The target is a bacterial phosphoesterase. Its site spans helices bearing several acidic side chains, neighboring strands with leucines and exposed backbone, and the loops around them.

Target sequence: MKVVVFSDTHLNHVNRDLERLCDRYCREADLVIHLGDWVRAPVLDFFEQYPLEGVCGNMDDAVLRSRLPDRKVLHLNGHRVGIVHGWGPGGDLRARLRGEFSGVEAILYGHTHLPFKGTEDGVFWMNPGSVFSGRGRVRSSLAILHLGPTIDGEIVEL

The starting design is a 91-residue minibinder: QPRRALYALFRTLRRRLRAAQAGGRGDSRASALAAAEAALRRMTPEERRAVLRSLRRYVRIYSPSGPSYSSDEVDRSIAAIAEELLRRFDQ

This is the structural model for those sequences.
Amino acid sequence: MKVVVFSDTHLNHVNRDLERLCDRYCREADLVIHLGDWVRAPVLDFFEQYPLEGVCGNMDDAVLRSRLPDRKVLHLNGHRVGIVHGWGPGGDLRARLRGEFSGVEAILYGHTHLPFKGTEDGVFWMNPGSVFSGRGRVRSSLAILHLGPTIDGEIVEL
Amino acid sequence: QPRRALYALFRTLRRRLRAAQAGGRGDSRASALAAAEAALRRMTPEERRAVLRSLRRYVRIYSPSGPSYSSDEVDRSIAAIAEELLRRFDQ
Repeated sequence: MKVVVFSDTHLNHVNRDLERLCDRYCREADLVIHLGDWVRAPVLDFFEQYPLEGVCGNMDDAVLRSRLPDRKVLHLNGHRVGIVHGWGPGGDLRARLRGEFSGVEAILYGHTHLPFKGTEDGVFWMNPGSVFSGRGRVRSSLAILHLGPTIDGEIVEL
Repeated sequence: QPRRALYALFRTLRRRLRAAQAGGRGDSRASALAAAEAALRRMTPEERRAVLRSLRRYVRIYSPSGPSYSSDEVDRSIAAIAEELLRRFDQ
């Protein structure tokens, strides 16, 4: 099962760059996940042409908050996967997010605009980064998640 | 234009089904299915093939026995409509 993971698009409207990315990466995907900060309804409407799961981020408006949960546990190909945007105070972000989920094998989060992939205490962690707004020396990115007998994935620099 | 046809179909389905879910006595699955079928019949063969491929993925993810869990009634309704469209056009 192949999942494409976006976060932090920060768009008020759909543009050609988003369309090209989805033509390239979402066409062959089984599922698309967006981890929040869309930040306007037309962007969510665009992504809804695919099998889609999503959460609300801190920059999303009241319309998006009425249509999206703050966090969710997905059951994907026999795996329990937590999704969340992950805003909040600094410090140990992943420790805080770990406390927000129970019985998950993976946690996907956004917010930081910094891609991450790693396994900590038996939980697979992934942040896709931001598709248009990388931070510091970090390029823009998305992620691909592979849900086979085990969970694996890759960060795709853009 | 396959991507445009796909986007238009899913936008139509979601809008109709969300209106019903939000407490309106709007379109049911039957009405949304009829609109989607009419749209598929107006598509070019290339557009229709692309849409049917996407509907197969949608059913695999969101069907009641699928590998993905969704609590959204709209997604389950779309999966049911997609199964029926595949029965009508995948022959």

Binder helix 1 lies against target E19, D23, D45, F46, E48 and Q49. Helix 3 covers the target's R27 to D30 stretch and P51 to E53, and the following loop reaches target H75 and N77. All structures here are computed, and every statement about binding rests on a prediction, not a measurement. A script chooses the edits, always on the binder, and each candidate is compared with the working design, the best so far.

The first candidate is R3Q/F10L. Binder R3 forms salt bridges with target E19 and D23, and F10 rests on target Q49. The pair ranks worse, and the starting design stays. No reliable binding pose emerges. Losing a positive charge beside acidic residues is a plausible cause, though the smaller side chain at 10 may contribute.

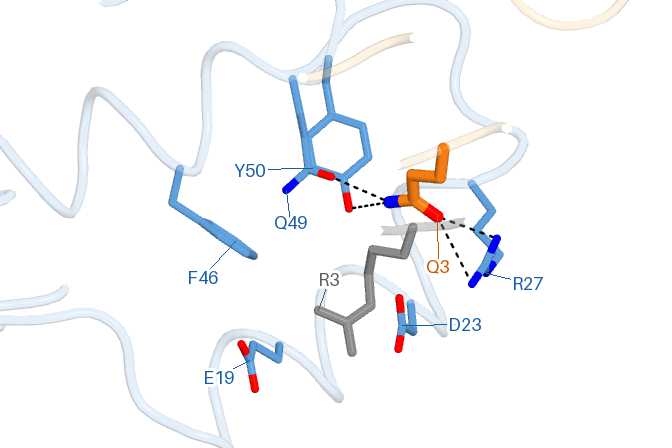
R3Q near target E19 and D23, with the old side chain gray, the new one orange and target residues blue. In every panel, a dashed line is a polar contact in that particular model; the description keeps to bonds found in a majority of the models.

In R57K/Y69S, the original R57 pairs with target E28 and hydrogen-bonds to the R27 backbone, while Y69 lies against target H75. This candidate ranks better and becomes the working design. K57 gives up E28 but bonds to the backbone of target R27 and A29 and touches D30 and P51. S69 makes a backbone-to-backbone hydrogen bond with target H75, and binder S70 now meets target K72 and L74. A small residue at 69 may let the loop settle along the strand, although the lysine could equally explain the gain.

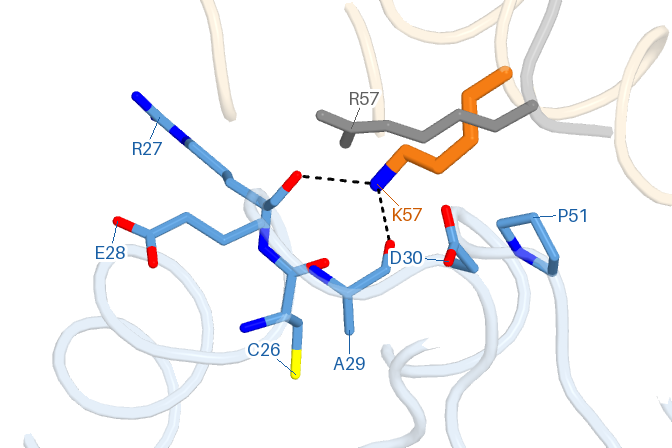
R57K beside target R27, E28, A29, D30 and P51.

Q21L/S69Y changes a glutamine with no lasting target contact and the serine bonded to the target H75 backbone. It is predicted to be harmful and is dropped. L21 stays clear of the target, Y69 only grazes H75, and binder S70 loses its hold on target L74 and H75. The ring probably keeps the loop from lying flush.

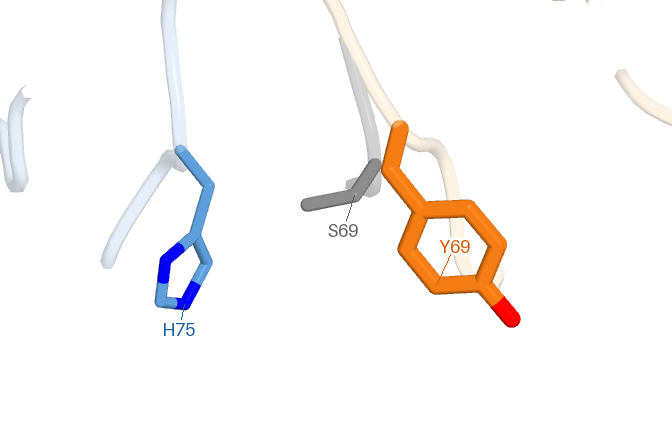
S69Y next to target H75.

Next comes L6Q/K57E. L6 only brushes target Q49, whereas K57 bonds to the backbone of target R27 and A29. The candidate ranks far worse and is discarded, with no dependable pose. Glutamate cannot donate those hydrogen bonds and would put negative charge near target D30. A polar residue at 6 might also disturb the binder's own packing.

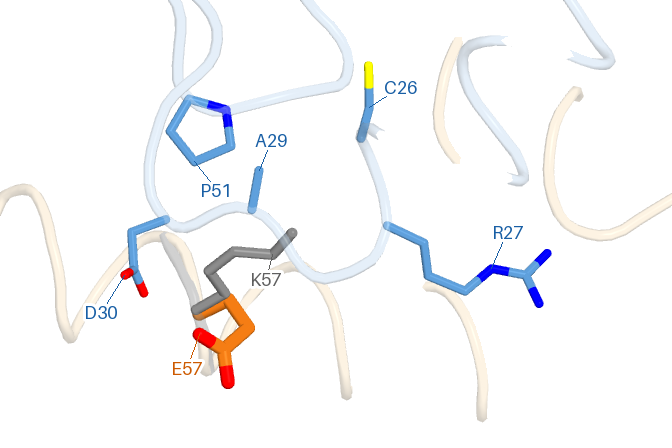
K57E with target R27, A29, D30 and P51.

F10L/R60K alters the ring on target Q49 and the arginine paired with target D30. The combination is computed to be unfavorable, so the working design stands. Both new side chains keep those contacts, but elsewhere binder R3 no longer packs against target D23, I61 leaves target P51, and S70 loses its bond to the target H75 backbone. The shorter side chains may seat the binder differently.

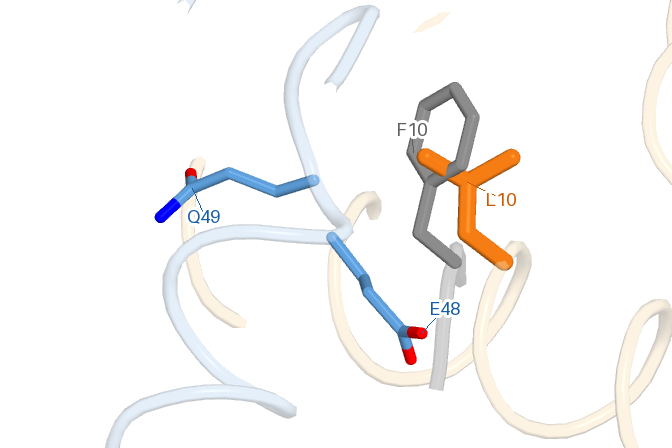
F10L beside target E48 and Q49.

In R11Q/S69E, R11 starts out just skimming target D45, and S69 holds the backbone of target H75. This ranks worse and is set aside. Q11 bonds to the D45 backbone, while E69 leans on H75 without the backbone bond. Other contacts shuffle: binder Y7 gains target Q49, for example, but K57 and I61 stop packing on target D30. As with tyrosine, a larger residue at 69 seems to spoil the backbone pairing.

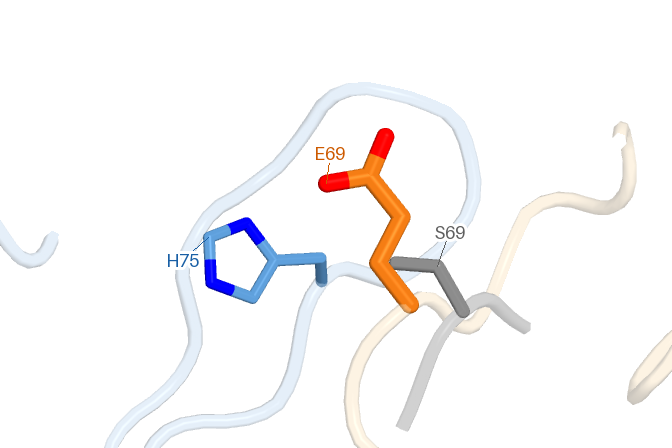
S69E next to target H75.

R3Q/R14L/S70A touches separate parts of the interface. R3 pairs with target E19 and D23, R14 bonds to the target E48 backbone, and S70 contacts target K72, L74 and H75. The set is predicted to be very harmful and is not kept. The model cannot place the binder with confidence, plausibly because so many polar attachments vanish together.

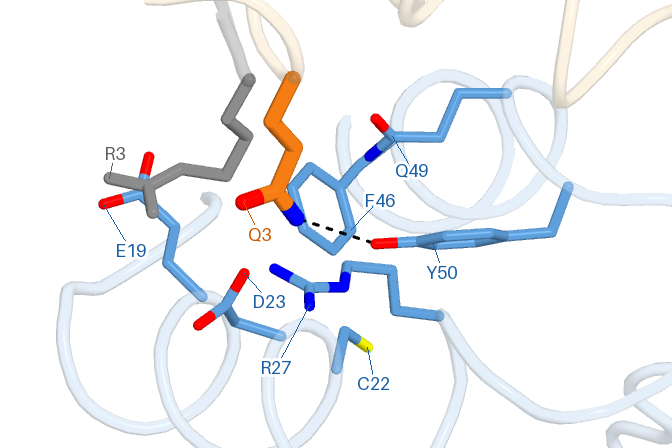
R3Q near target E19, D23, R27 and F46.

L6D/F10L/Y62I replaces L6 and F10, both near target Q49, and Y62, which lies on target P51 and bonds to the L52 backbone. It ranks far worse, yields no trustworthy pose and is dropped. Aspartate brings negative charge toward an acidic surface, and removing the aromatic rings may leave gaps. Their effects cannot be separated.

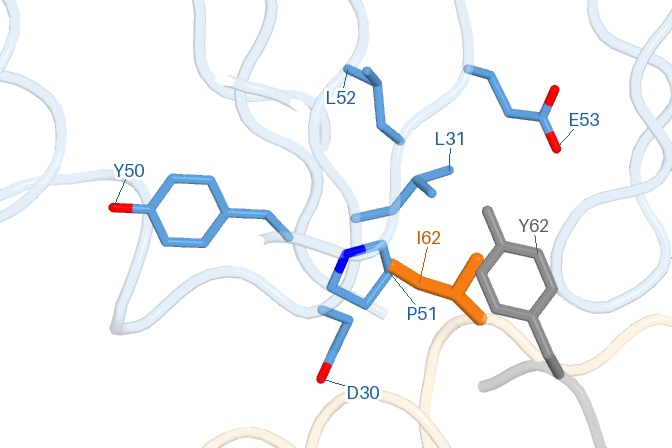
Y62I, overlaid on the earlier design's pose, with target P51, L52 and E53.

With F10Q/R18L, the residues replaced are the phenylalanine on target Q49 and an arginine that pairs with target E48 while sitting near target R67. The result is computed to be strongly unfavorable, and the working design is unchanged. The pose is again uncertain. Any relief from repulsion by R67 is apparently outweighed by losing the salt bridge, the ring or both.

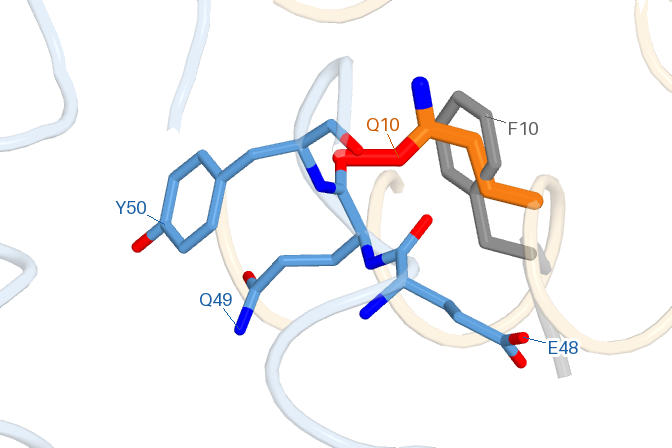
F10Q with target E48, Q49 and Y50.

P67L/S68V edits the loop. Binder P67 touches target M1 and N77 and shares a backbone hydrogen bond with N77, while S68 hardly reaches target E53, H75 and L76. The pair ranks better and is carried forward. L67 keeps the proline's contacts, V68 packs against target L76, and binder S70 now packs on target H75 but loses its bond to K72. Valine is nonpolar and favors an extended backbone, which may suit it to this strand.

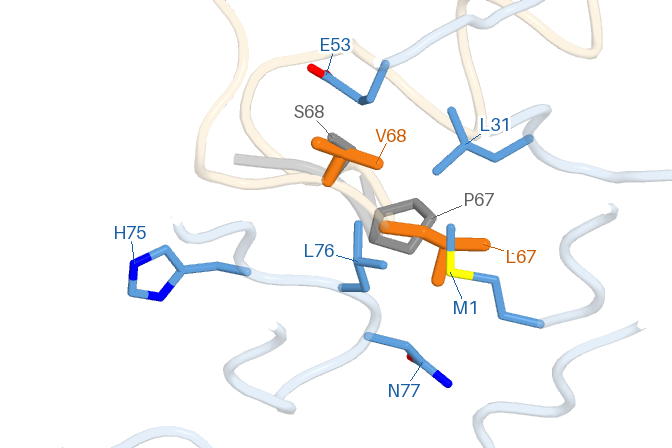
P67L and S68V with target M1, L31, L76 and N77.

The next candidate is R14H/Y58M/S70N. R14 bonds to the target E48 backbone, Y58 rests on target P51, and S70 touches target L74 and bonds to the H75 backbone. Together the edits are predicted to be helpful, and all join the working design. H14 keeps the E48 bond, M58 reaches target Y50 as well as P51, and N70 adds a bond to the target V73 backbone. The flexible methionine and the asparagine amide may each improve the fit.

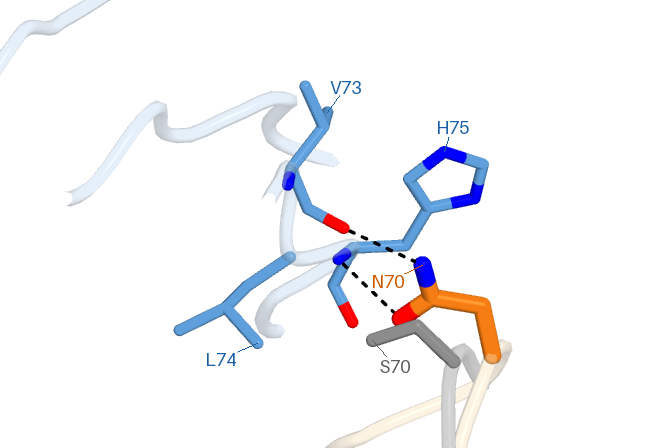
S70N along target V73, L74 and H75.

H14K/R60K/L67V changes the histidine bonded to the target E48 backbone, the arginine paired with target D30, and the leucine on target M1 and N77. It ranks far worse and is discarded. K14 loses the hydrogen bond, K60 keeps the salt bridge, and V67 retains its backbone bond to N77 but no longer packs against it. Binder R53 also comes near the like-charged target R27. These modest changes do not fully explain so large a drop.

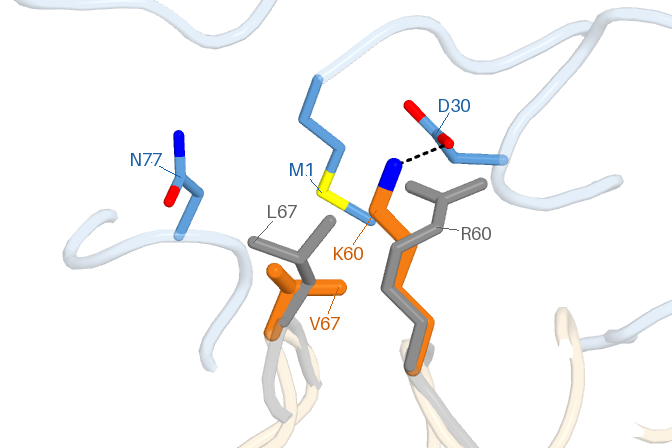
L67V and R60K with target M1, D30 and N77.

In L6V/R11L/Y62F, L6 currently rests on target Q49 and R11 barely meets target D45. Y62 packs on target P51 and E53 and hydrogen-bonds to E53 and the L52 backbone. The set is computed to be favorable and becomes the working design. V6 eases away from Q49, L11 packs on D45, and F62 lies against target L31 and P51 without the hydrogen bonds. The hydroxyl thus looks dispensable, and nonpolar packing at 11 or 62 may account for the improvement.

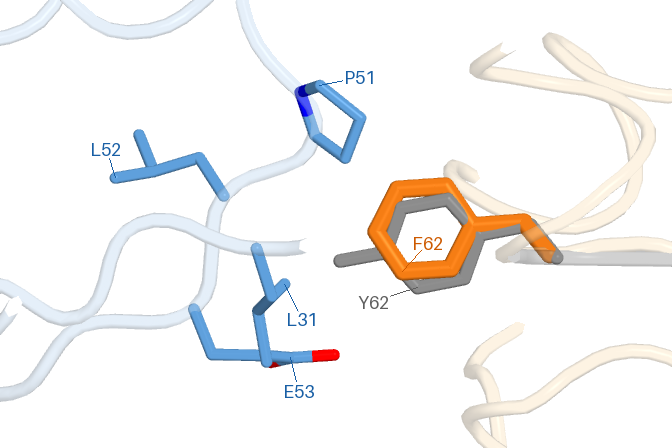
Y62F among target L31, P51, L52 and E53.

S28G/I61V involves a serine with no persistent target contact and an isoleucine on target D30 and P51. It is predicted to be harmless, but brings no gain and is not adopted. G28 stays off the target, V61 keeps the same partners, and binder R18 picks up a salt bridge with target D45. Position 61 seems to tolerate slightly less bulk.

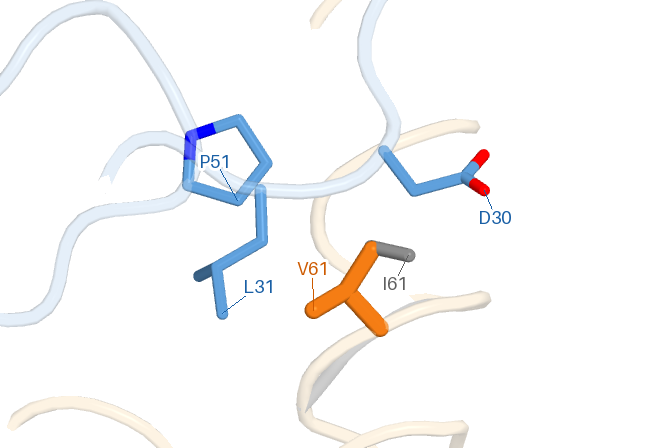
I61V with target D30, L31 and P51.

A39Q/L55A/S63G changes residues that have no regular contact with the target. The candidate ranks about the same, so the working design stays. The new residues make no steady contact either, which probably explains the tie. Binder R15 and R18 gain salt bridges with target D45 and V68 leaves target L31, with no evident net effect.

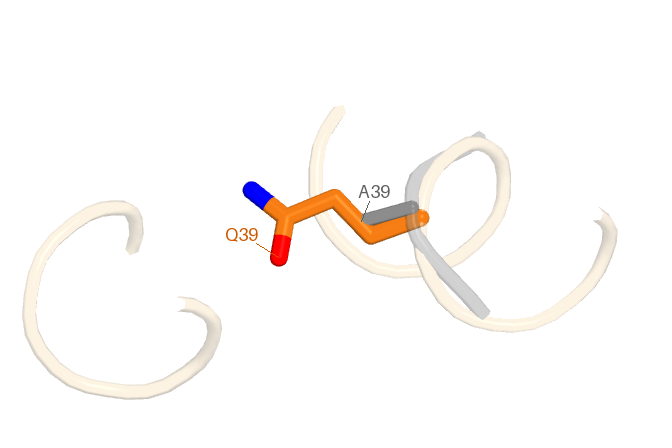
A39Q, with no target residue near enough to be drawn.

In R3K/L67M, R3 pairs with target D23, and L67 touches target M1, D30 and N77. The edits are computed to be neutral and are not taken up. K3 keeps the salt bridge, and M67 keeps M1, D30 and the backbone bond to N77, though it stops packing on N77. Preserving charge at 3 and a long nonpolar side chain at 67 appears sufficient.

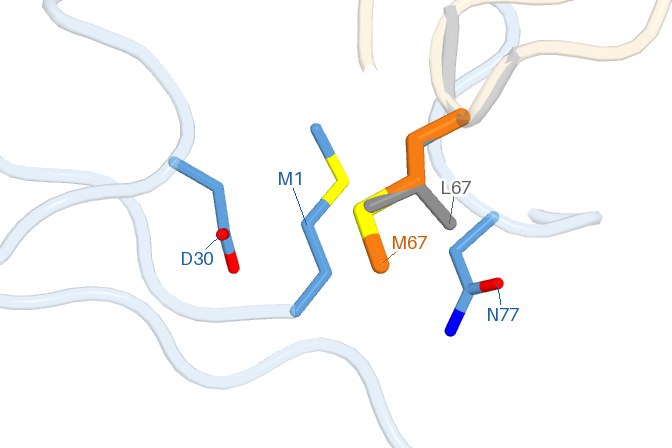
L67M with target M1, D30 and N77.

The best design carries L6V/R11L/R14H/R57K/Y58M/Y62F/P67L/S68V/Y69S/S70N. It ranks far better than the start, and its predicted interface is confident.

Final sequence: QPRRAVYALFLTLHRRLRAAQAGGRGDSRASALAAAEAALRRMTPEERRAVLRSLRKMVRIFSPSGLVSNSDEVDRSIAAIAEELLRRFDQ

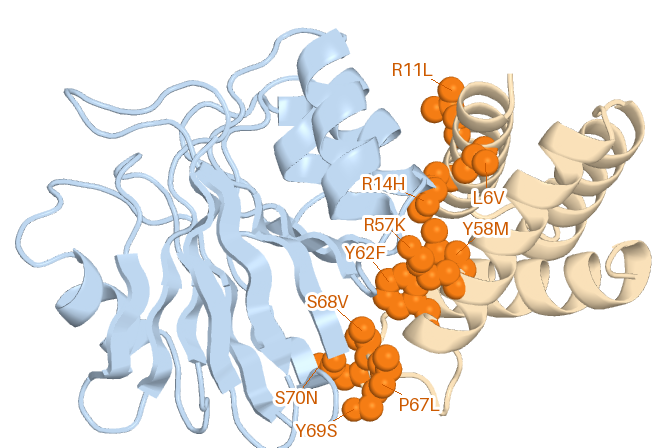
The whole final complex, with the target pale blue, the binder pale orange and side chains that differ from the start as orange spheres.

Since every edit was tested in company, preferences at single positions remain inferences. On helix 1, the predictions favor positive charges at 3 and 18 facing target D23 and E48, phenylalanine at 10 against Q49, leucine at 11 against D45, and histidine at 14 beside E48. On helix 3, they favor lysine at 57 for the backbone of target R27 and A29, arginine at 60 for D30, and nonpolar residues at 58, 61 and 62 around P51, with an aromatic ring at 62. In the loop, they favor leucine or methionine at 67 against target M1, valine at 68 against L76, and serine at 69 and asparagine at 70 for hydrogen bonds to the V73 to H75 backbone.

The predictions argue against removing the charge at 3 or 18, placing acid at 57 or a polar residue at 6, enlarging 69, and giving up the rings at 10 and 62. Even the conservative F10L and R60K appear only in candidates that rank worse.